Swapping side chains on a minibinder for a Megasphaera glycosyltransferase

The target is a glycosyltransferase family 2 protein from Megasphaera, possibly a single domain of it.

Target sequence: MNSIELSVITPAYNAGKTIGCCLDSLLQSVQQAPVESICVDDGSKDDTWDILQSYSKKYDCLRVFHKENGGVGSARSLGLSQANGNYVA

Starting binder: GKKLGIAFGHKDDKEVEKFYKGEIDYEEAGSYLAEFNEKDVDKLLKKIEKKVKKEIKDKKKAKKIVKVLNDMIDFFKKHPEIADFIYYSAN

Computed backbone of the complex, before any changes:
């Protein structure tokens, strides 16, 4: 993606049962748009990080990050620091 | 109660920065919060569409971005139990 207008920032914590369904719905339109999806795993104890890594291998528009648990604010801050878009959501 | 919330804005906007640093909430950041009902979610979708079209001058790009945001909101509207979980972790 050479021109990113929007970075969609999604913190995730112990979302292993839901994050795949979420990404299946979202990434189809993301990959056709000037959008990147950024997911930040906030130190999940289930398979959330493994699922995120799997999806990032399939979708170039998805970037994933992993950190020690610090709460939603710390995960949001990391996502913002990594965002390439002019706009964030 | 828990709500569906979206904060859309320019990365360099001071209020957007404050929101992502946890210094202000969704209302102060110029975003919209919706209860999980059709009427309230529809208001959120219309507000977001208006903001995107105002900010993104390339109409083709704006349309695609609106599509992404609509798909995201539609997913969480249909799956409030998932939104509750992801929303809680994100906010």
């Amino acid at each position: 993606m050479n021109s990113i207008e929007l970075s969609v920032i999604t913190p995730a914590y112990n979302a292993g049962k839901t994050i795949g369904c979420c990404l299946d719905s979202l990434l189809q339109s993301v990959q056709q748009a000037p959008v990147e999806s950024i997911c930040v795993d906030d130190g999940s104890k289930d398979d959330t990080w493994d699922i995120l890594q799997s999806y990032s291998k399939k979708y170039d528009c998805l970037r994933v990050f992993h950190k020690e648990n610090g709460g939603v604010g710390s995960a949001r801050s990391l996502g913002l620091s990594q965002a390439n878009g002019n706009y964030v959501a | 109660g828990k709500k569906l919330g979206i904060a859309f804005g320019h990365k360099d906007d001071k209020e957007v920065e404050k929101f992502y640093k946890g210094e202000i909430d969704y209302e102060e950041a110029g975003s919209y919060l919706a209860e999980f009902n059709e009427k309230d979610v529809d208001k959120l979708l219309k507000k977001i569409e208006k903001k995107v079209k105002k900010e993104i001058k390339d109409k083709k790009k704006a349309k695609k971005i609106v599509k992404v945001l609509n798909d995201m909101i539609d997913f969480f509207k249909k799956h409030p139990e998932i939104a509750d979980f992801i929303y809680y972790s994100a906010n």

Nothing here was measured: the structures and outcomes all come from computer prediction.

1. Phe8Val/Phe19Gln/Leu69Ile/Ile82Gln came out behind the starting binder in the prediction. The binder's Phe8 had rested against target Leu6 and Tyr87, which the shorter valine no longer reached, and Gln19 only grazed target Arg76 where a ring had lain against it. Losing these aromatic contacts probably outweighed a new hydrogen bond from Gln82 to target Thr18.

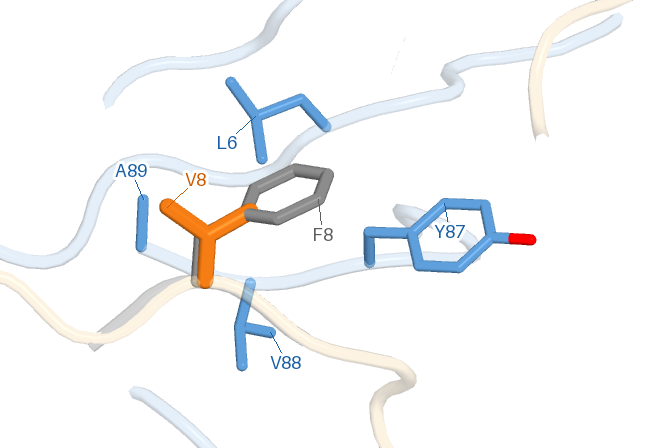
Phe8Val near target Leu6, Tyr87, Val88 and Ala89, with the old side chain gray, the new one orange and target residues blue. Each close-up shows one of several predicted models, with close polar atoms joined by dashes; the discussion ignores those that don't recur across predictions.

2. Tyr26Phe was computed to be favorable and became the working design. With or without its hydroxyl, this loop residue only brushed target Arg76. Elsewhere, binder Lys11 gained contact with target Asn86, but the contacts offered no clear explanation for the improvement.

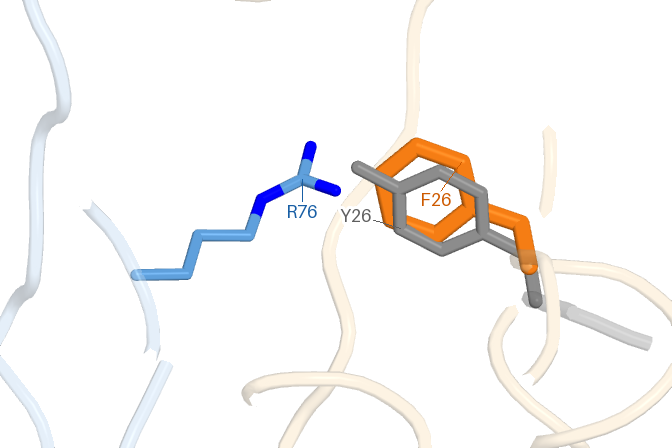
Tyr26Phe beside target Arg76.

3. Ala7Gln/Gly9Tyr/Lys11Ser/Phe85Trp fell far behind in the prediction. Tyr9 kept the backbone hydrogen bond that glycine had made to target Val88. Ser11 still hydrogen-bonded to the target's backbone, but lacked the long lysine chain that had lain across Gly85, Asn86 and Val88. In the binder's fourth helix, Trp85 met target Thr10, giving up a backbone bond to Tyr13 and contact with Ala15. Either loss may have contributed.

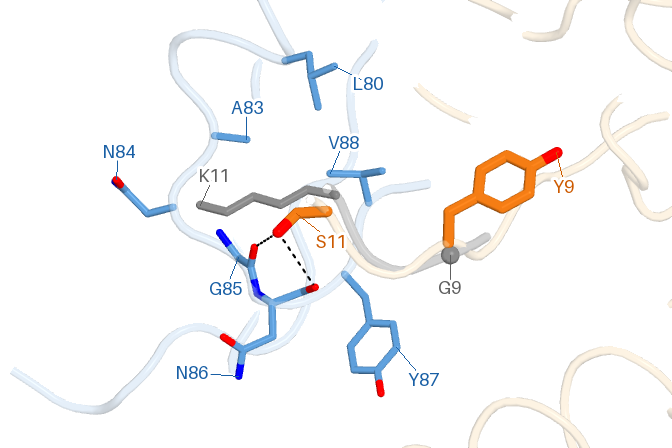
Lys11Ser and Gly9Tyr, with target Leu80 and the stretch from Ala83 to Val88.

4. Lys21Thr/Lys61Leu/Val68Asn/Phe85Thr was computed to be strongly unfavorable. Val68, in the binder's third helix, had nestled against target Ser29, Val30 and Val35. Asparagine offered this largely greasy patch only a hydrogen bond to Ser29, likely a poor trade. Leu61 also could not form lysine's salt bridge to target Glu5, and Thr85 exchanged its hold on target Tyr13 and Ala15 for a hydrogen bond to Thr18.

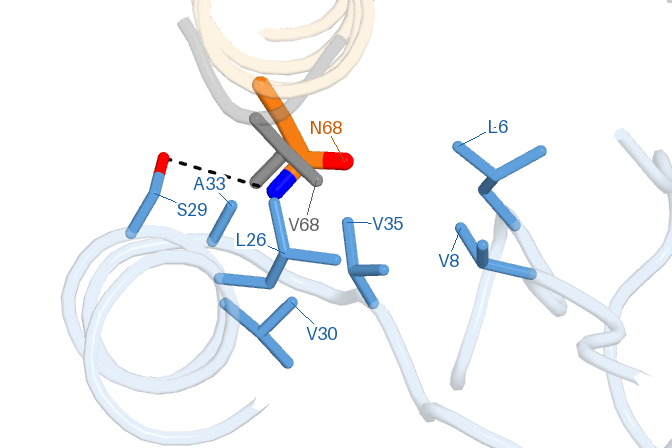
Val68Asn among target Leu6, Val8, Leu26, Ser29, Val30, Ala33 and Val35.

5. With Tyr20Glu/Lys61Tyr/Asp71Thr/Asn91Asp, the prediction dropped far below the working design. Tyr20, in the binder's first helix, had touched target Ile9, Arg76, Leu80, Val88 and Ala89, and hydrogen-bonded to the Ala89 backbone. Glutamate stayed against Arg76 and Leu80 but lost Ile9, Val88 and Ala89, suggesting that a charged side chain suited this mostly nonpolar pocket poorly. The salt bridge to target Glu5 and Asp71's hydrogen bond to target Ser29 disappeared too.

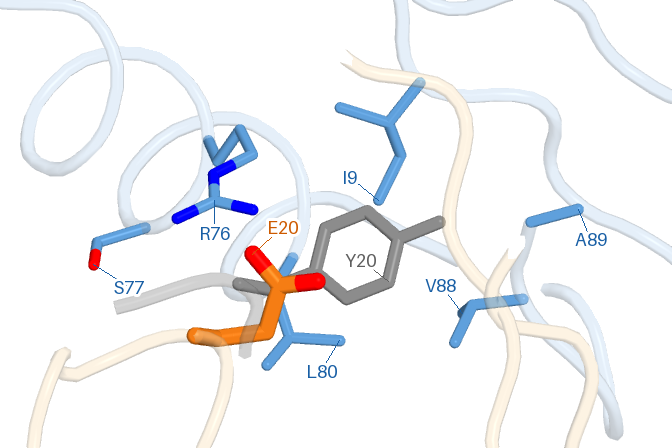
Tyr20Glu with target Ile9, Arg76, Ser77, Leu80, Val88 and Ala89.

6. Ala7Ile/Leu44Met/Ile48Leu/Ile82Leu came out ahead in the prediction, and all four swaps joined the working design. Ile7 settled against target Ala89 and Leu82 against target Thr18, where their predecessors had made only glancing contact. Binder Met72 also reached target Val8, while positions 44 and 48 stayed off the interface. Snugger nonpolar packing may have helped, though no swap could be credited alone.

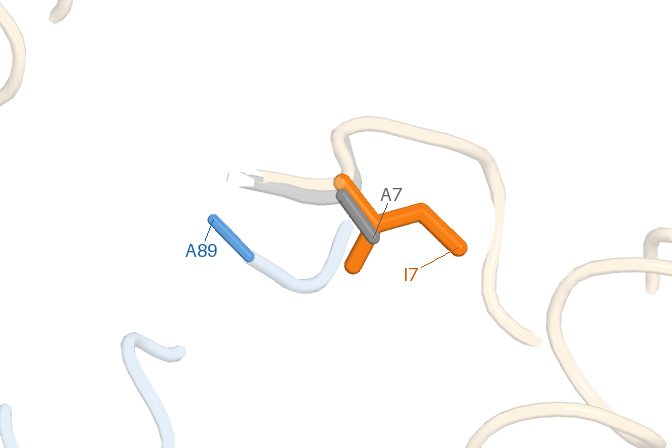
Ala7Ile next to target Ala89.

7. Glu17Ala/Ile56Leu/Met72Ala/Ile86Leu was computed to be unfavorable. The clearest loss was in the binder's third helix: Met72 had stretched to target Val8 and Leu26, whereas alanine hardly reached Leu26. That probably left hydrophobic surface uncovered. Leu56 added contact with target Glu5, but Ala17 and Leu86 lost the faint contacts their positions had made.

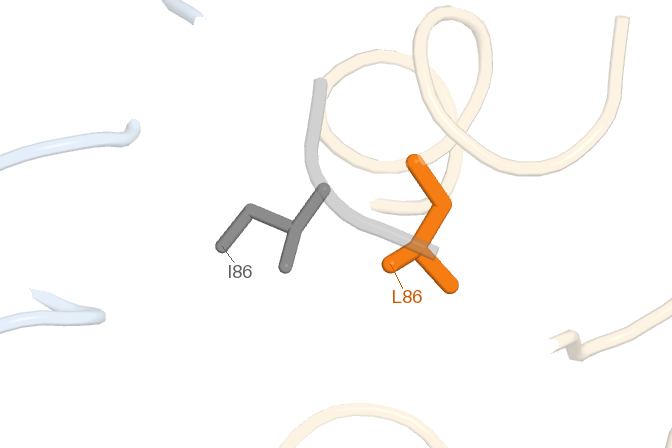
Ile86Leu, with the old binder laid onto the new pose and no target residue close enough to draw.

8. Ile56Trp/Lys64Ala/Asp71His/Phe75Met finished behind in the prediction. Trp56 added a hydrogen bond to target Glu5, and His71 added one to the backbone of target Ser25. However, Ala64 let go of target Pro34, Met75 lost target Cys21, and binder Ile65 and Leu69 both slipped off target Leu6. The new polar bonds apparently did not make up for looser packing along the third helix.

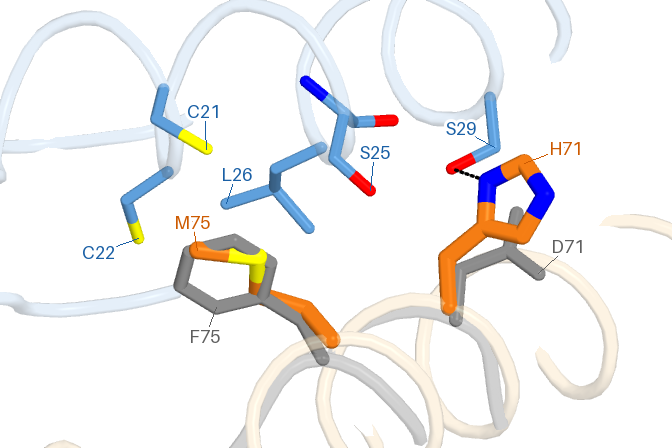
Phe75Met and Asp71His facing target Cys21, Cys22, Ser25, Leu26 and Ser29.

9. Val16Leu/Tyr20Ser/Asp71His/Phe76Leu proved unfavorable in the calculation. Serine was too small to span the Tyr20 pocket, keeping target Arg76 and Ser77 but losing Ile9, Leu80, Val88 and the bond to Ala89. The larger Leu16 took over contact with target Leu80 and Val88, which may have softened the loss. His71 bonded to target Ser25 in place of Ser29, and Leu76 drew away from target Cys22.

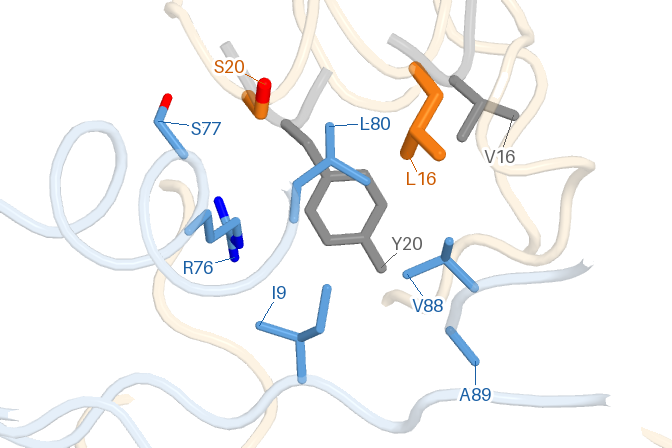
Tyr20Ser and Val16Leu with target Ile9, Arg76, Ser77, Leu80, Val88 and Ala89.

10. The prediction put Phe26Tyr/Glu55Arg/Val68Phe/Tyr88Arg behind the working design. Phe68 kept valine's partners and added target Leu6 and Val8, but binder Leu69 and Met72 lost those same residues. The ring thus seemed to displace its neighbors more than extend the interface. Arg55 bonded to target Tyr87 through its backbone, Arg88 made no lasting contact, and Tyr26 undid an earlier favorable swap, loosening contact with target Arg76.

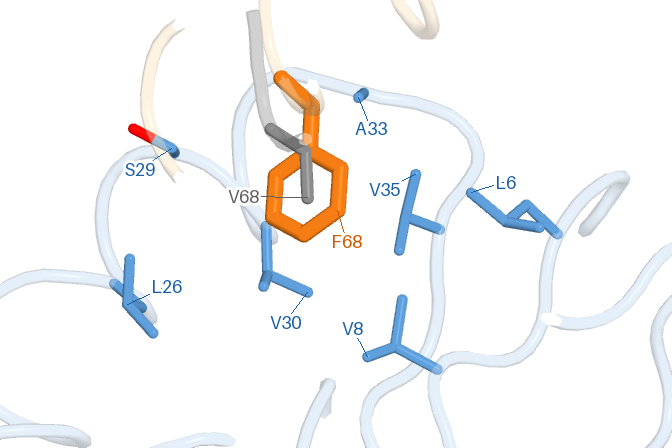
Val68Phe among target Leu6, Val8, Leu26, Ser29, Val30, Ala33 and Val35.

11. Phe8Tyr/Tyr20Glu/Lys64Leu/Ile65Ser came out far behind in the prediction. Tyr8 and Leu64 preserved the contacts at their positions, which pointed suspicion at the other swaps. Glu20 held only target Leu80, and Ser65 merely skimmed target Glu5, Leu6 and Pro34, where isoleucine had fitted closely. Both replaced a bulky, largely nonpolar side chain with a polar one.

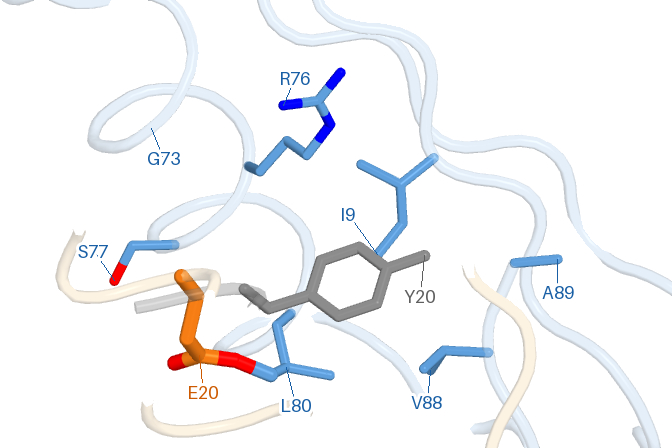
Tyr20Glu with target Ile9, Gly73, Arg76, Ser77, Leu80, Val88 and Ala89.

12. Ile7Ala/Tyr20Phe/Lys50Asp/Ile86Val was computed to be markedly unfavorable. Phe20 still filled the pocket but, lacking a hydroxyl, made no hydrogen bond to target Ala89, and the backbone bond to target Ser77 also vanished. Ala7 retreated from target Ala89, while Val86 gained target Cys22. Tyrosine's hydrogen bonding may matter alongside its ring, although Asp50, away from the interface, could also have unsettled the binder's second helix.

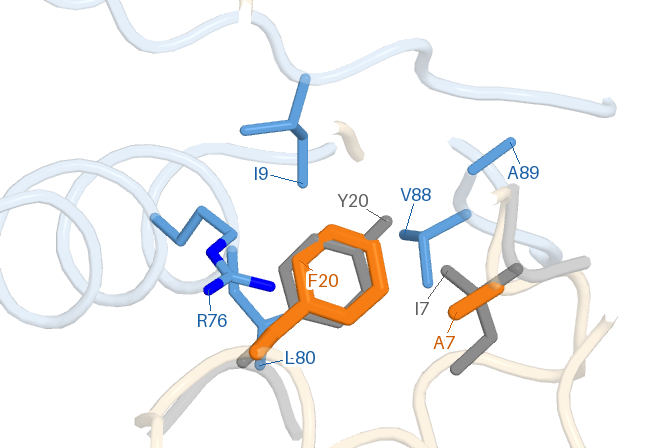
Tyr20Phe and Ile7Ala near target Ile9, Arg76, Leu80, Val88 and Ala89.

13. Glu17Gln/Glu55Gln/Ile56Pro/Leu82Phe trailed by a wide margin in the prediction. Binder Glu55 and Ile56 had both held target Tyr87. Gln55 still touched it but lost the hydrogen bond, and Pro56 lost contact altogether, perhaps because proline constrained the loop after the second helix. Phe82 kept target Thr18 and added Cys21, without rescuing the variant.

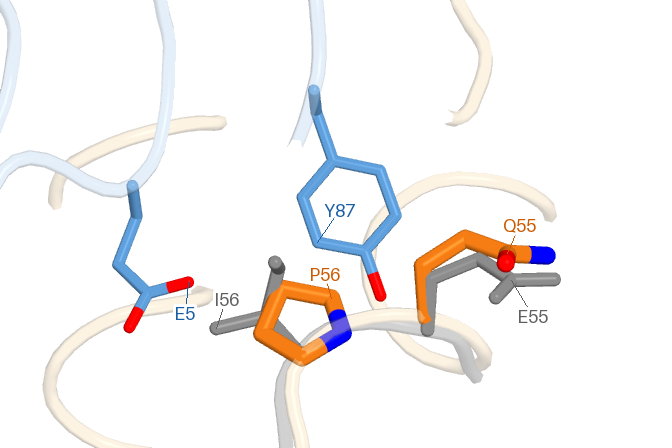
Glu55Gln and Ile56Pro with target Glu5 and Tyr87.

14. Glu38Asp left the prediction essentially level, and the working design stayed as it was. Neither side chain at this position in the binder's second helix engaged the target. Shortening it while keeping its negative charge appeared to matter little.

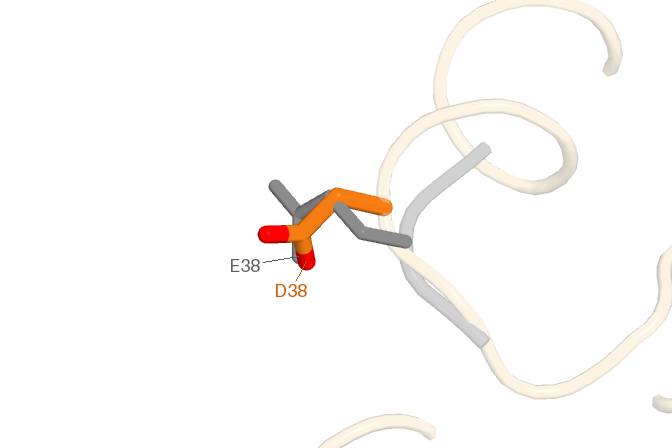
Glu38Asp, with no target residue near enough to draw.

15. Ile7Val/Lys11Asp/Lys21Arg/Leu82Phe was computed to be heavily unfavorable. Binder Lys11 had lain along target Gly85, Asn86 and Val88, with a backbone hydrogen bond to Asn86. The short, negatively charged aspartate kept none of this, and neighboring binder His10 lost target Asn86 as well. Val7 fell short of target Ala89, Arg21 made no stable contact, and Phe82 stayed on target Thr18. The loosening of the binder's first loop was a plausible cause.

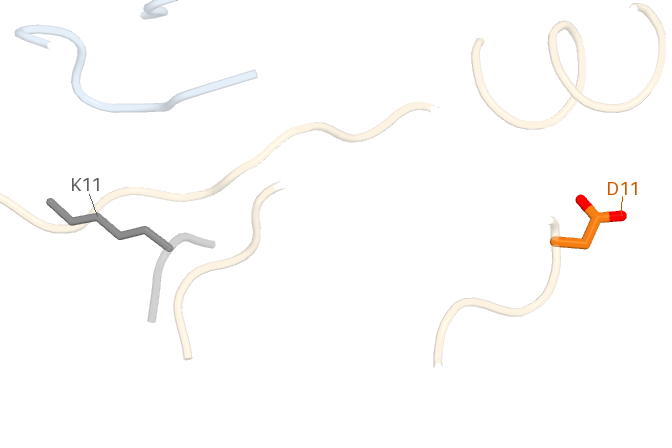
Lys11Asp, with the old binder superimposed on the new pose and no target residue close enough to show.

16. Lys14Glu/Ser31Ala/Glu38Asp/Phe75Tyr moved ahead in the prediction, and all four swaps were kept. Only position 75 touched the target. Tyrosine retained target Cys22 and Ser25, traded Cys21 for Leu26, and added a hydrogen bond to the Cys22 backbone. Nearby, binder Phe85 gained target Tyr13 and Ala15, and binder Tyr87 reached target Pro11, though binder Ile7 lost target Ala89. A ring that could also donate a hydrogen bond was an appealing explanation, but it was never tested alone.

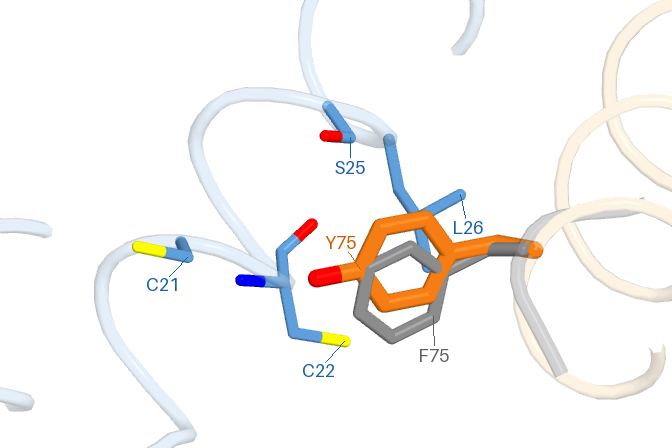
Phe75Tyr against target Cys21, Cys22, Ser25 and Leu26.

That last variant was the best overall, far ahead of the start in the prediction and with a confidently modelled interface. It carried Ala7Ile/Lys14Glu/Tyr26Phe/Ser31Ala/Glu38Asp/Leu44Met/Ile48Leu/Phe75Tyr/Ile82Leu.

Final binder: GKKLGIIFGHKDDEEVEKFYKGEIDFEEAGAYLAEFNDKDVDKMLKKLEKKVKKEIKDKKKAKKIVKVLNDMIDYFKKHPELADFIYYSAN

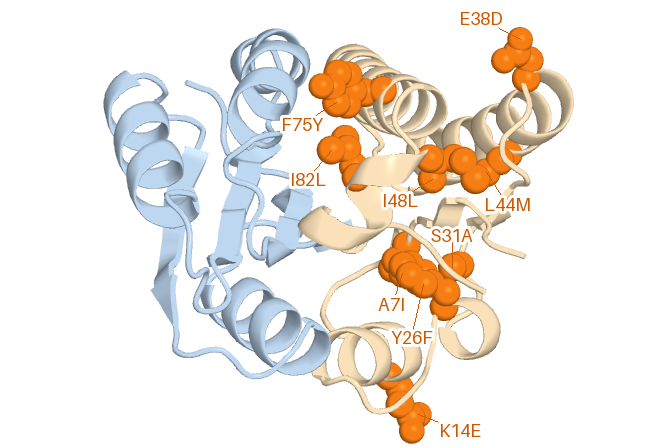
The whole final complex, with the target pale blue, the binder pale orange and side chains that differ from the start as orange spheres.

So what did this target want? Most swaps came in groups, so the lessons are inferences. Around the target's strand ending at Ala89, the predictions favored a binder loop with an aromatic ring at position 8, backbone hydrogen bonds from positions 9 and 11, and a long lysine at 11. They favored tyrosine at 20, filling the pocket by target Ile9, Leu80 and Val88 while bonding to the Ala89 backbone. Every variant that replaced it came out behind. Binder Phe19 and Phe26 lay against target Arg76, and Glu55 and Ile56 held target Tyr87.

Along the binder's third helix, the predictions favored nonpolar Ile65, Val68, Leu69 and Met72 over the patch formed by target Leu6, Val8, Leu26, Val30 and Val35. Polar anchors flanked that patch: binder Lys61 to target Glu5, Asp71 to Ser29, and Tyr75 to the Cys22 backbone. Beyond it, they favored leucine at 82 against target Thr18 and phenylalanine at 85 by target Tyr13 and Ala15.

The changes to avoid, by these predictions, were small or polar side chains at the nonpolar positions, extra bulk that displaced neighbors, and new hydrogen bonds gained at the expense of close packing.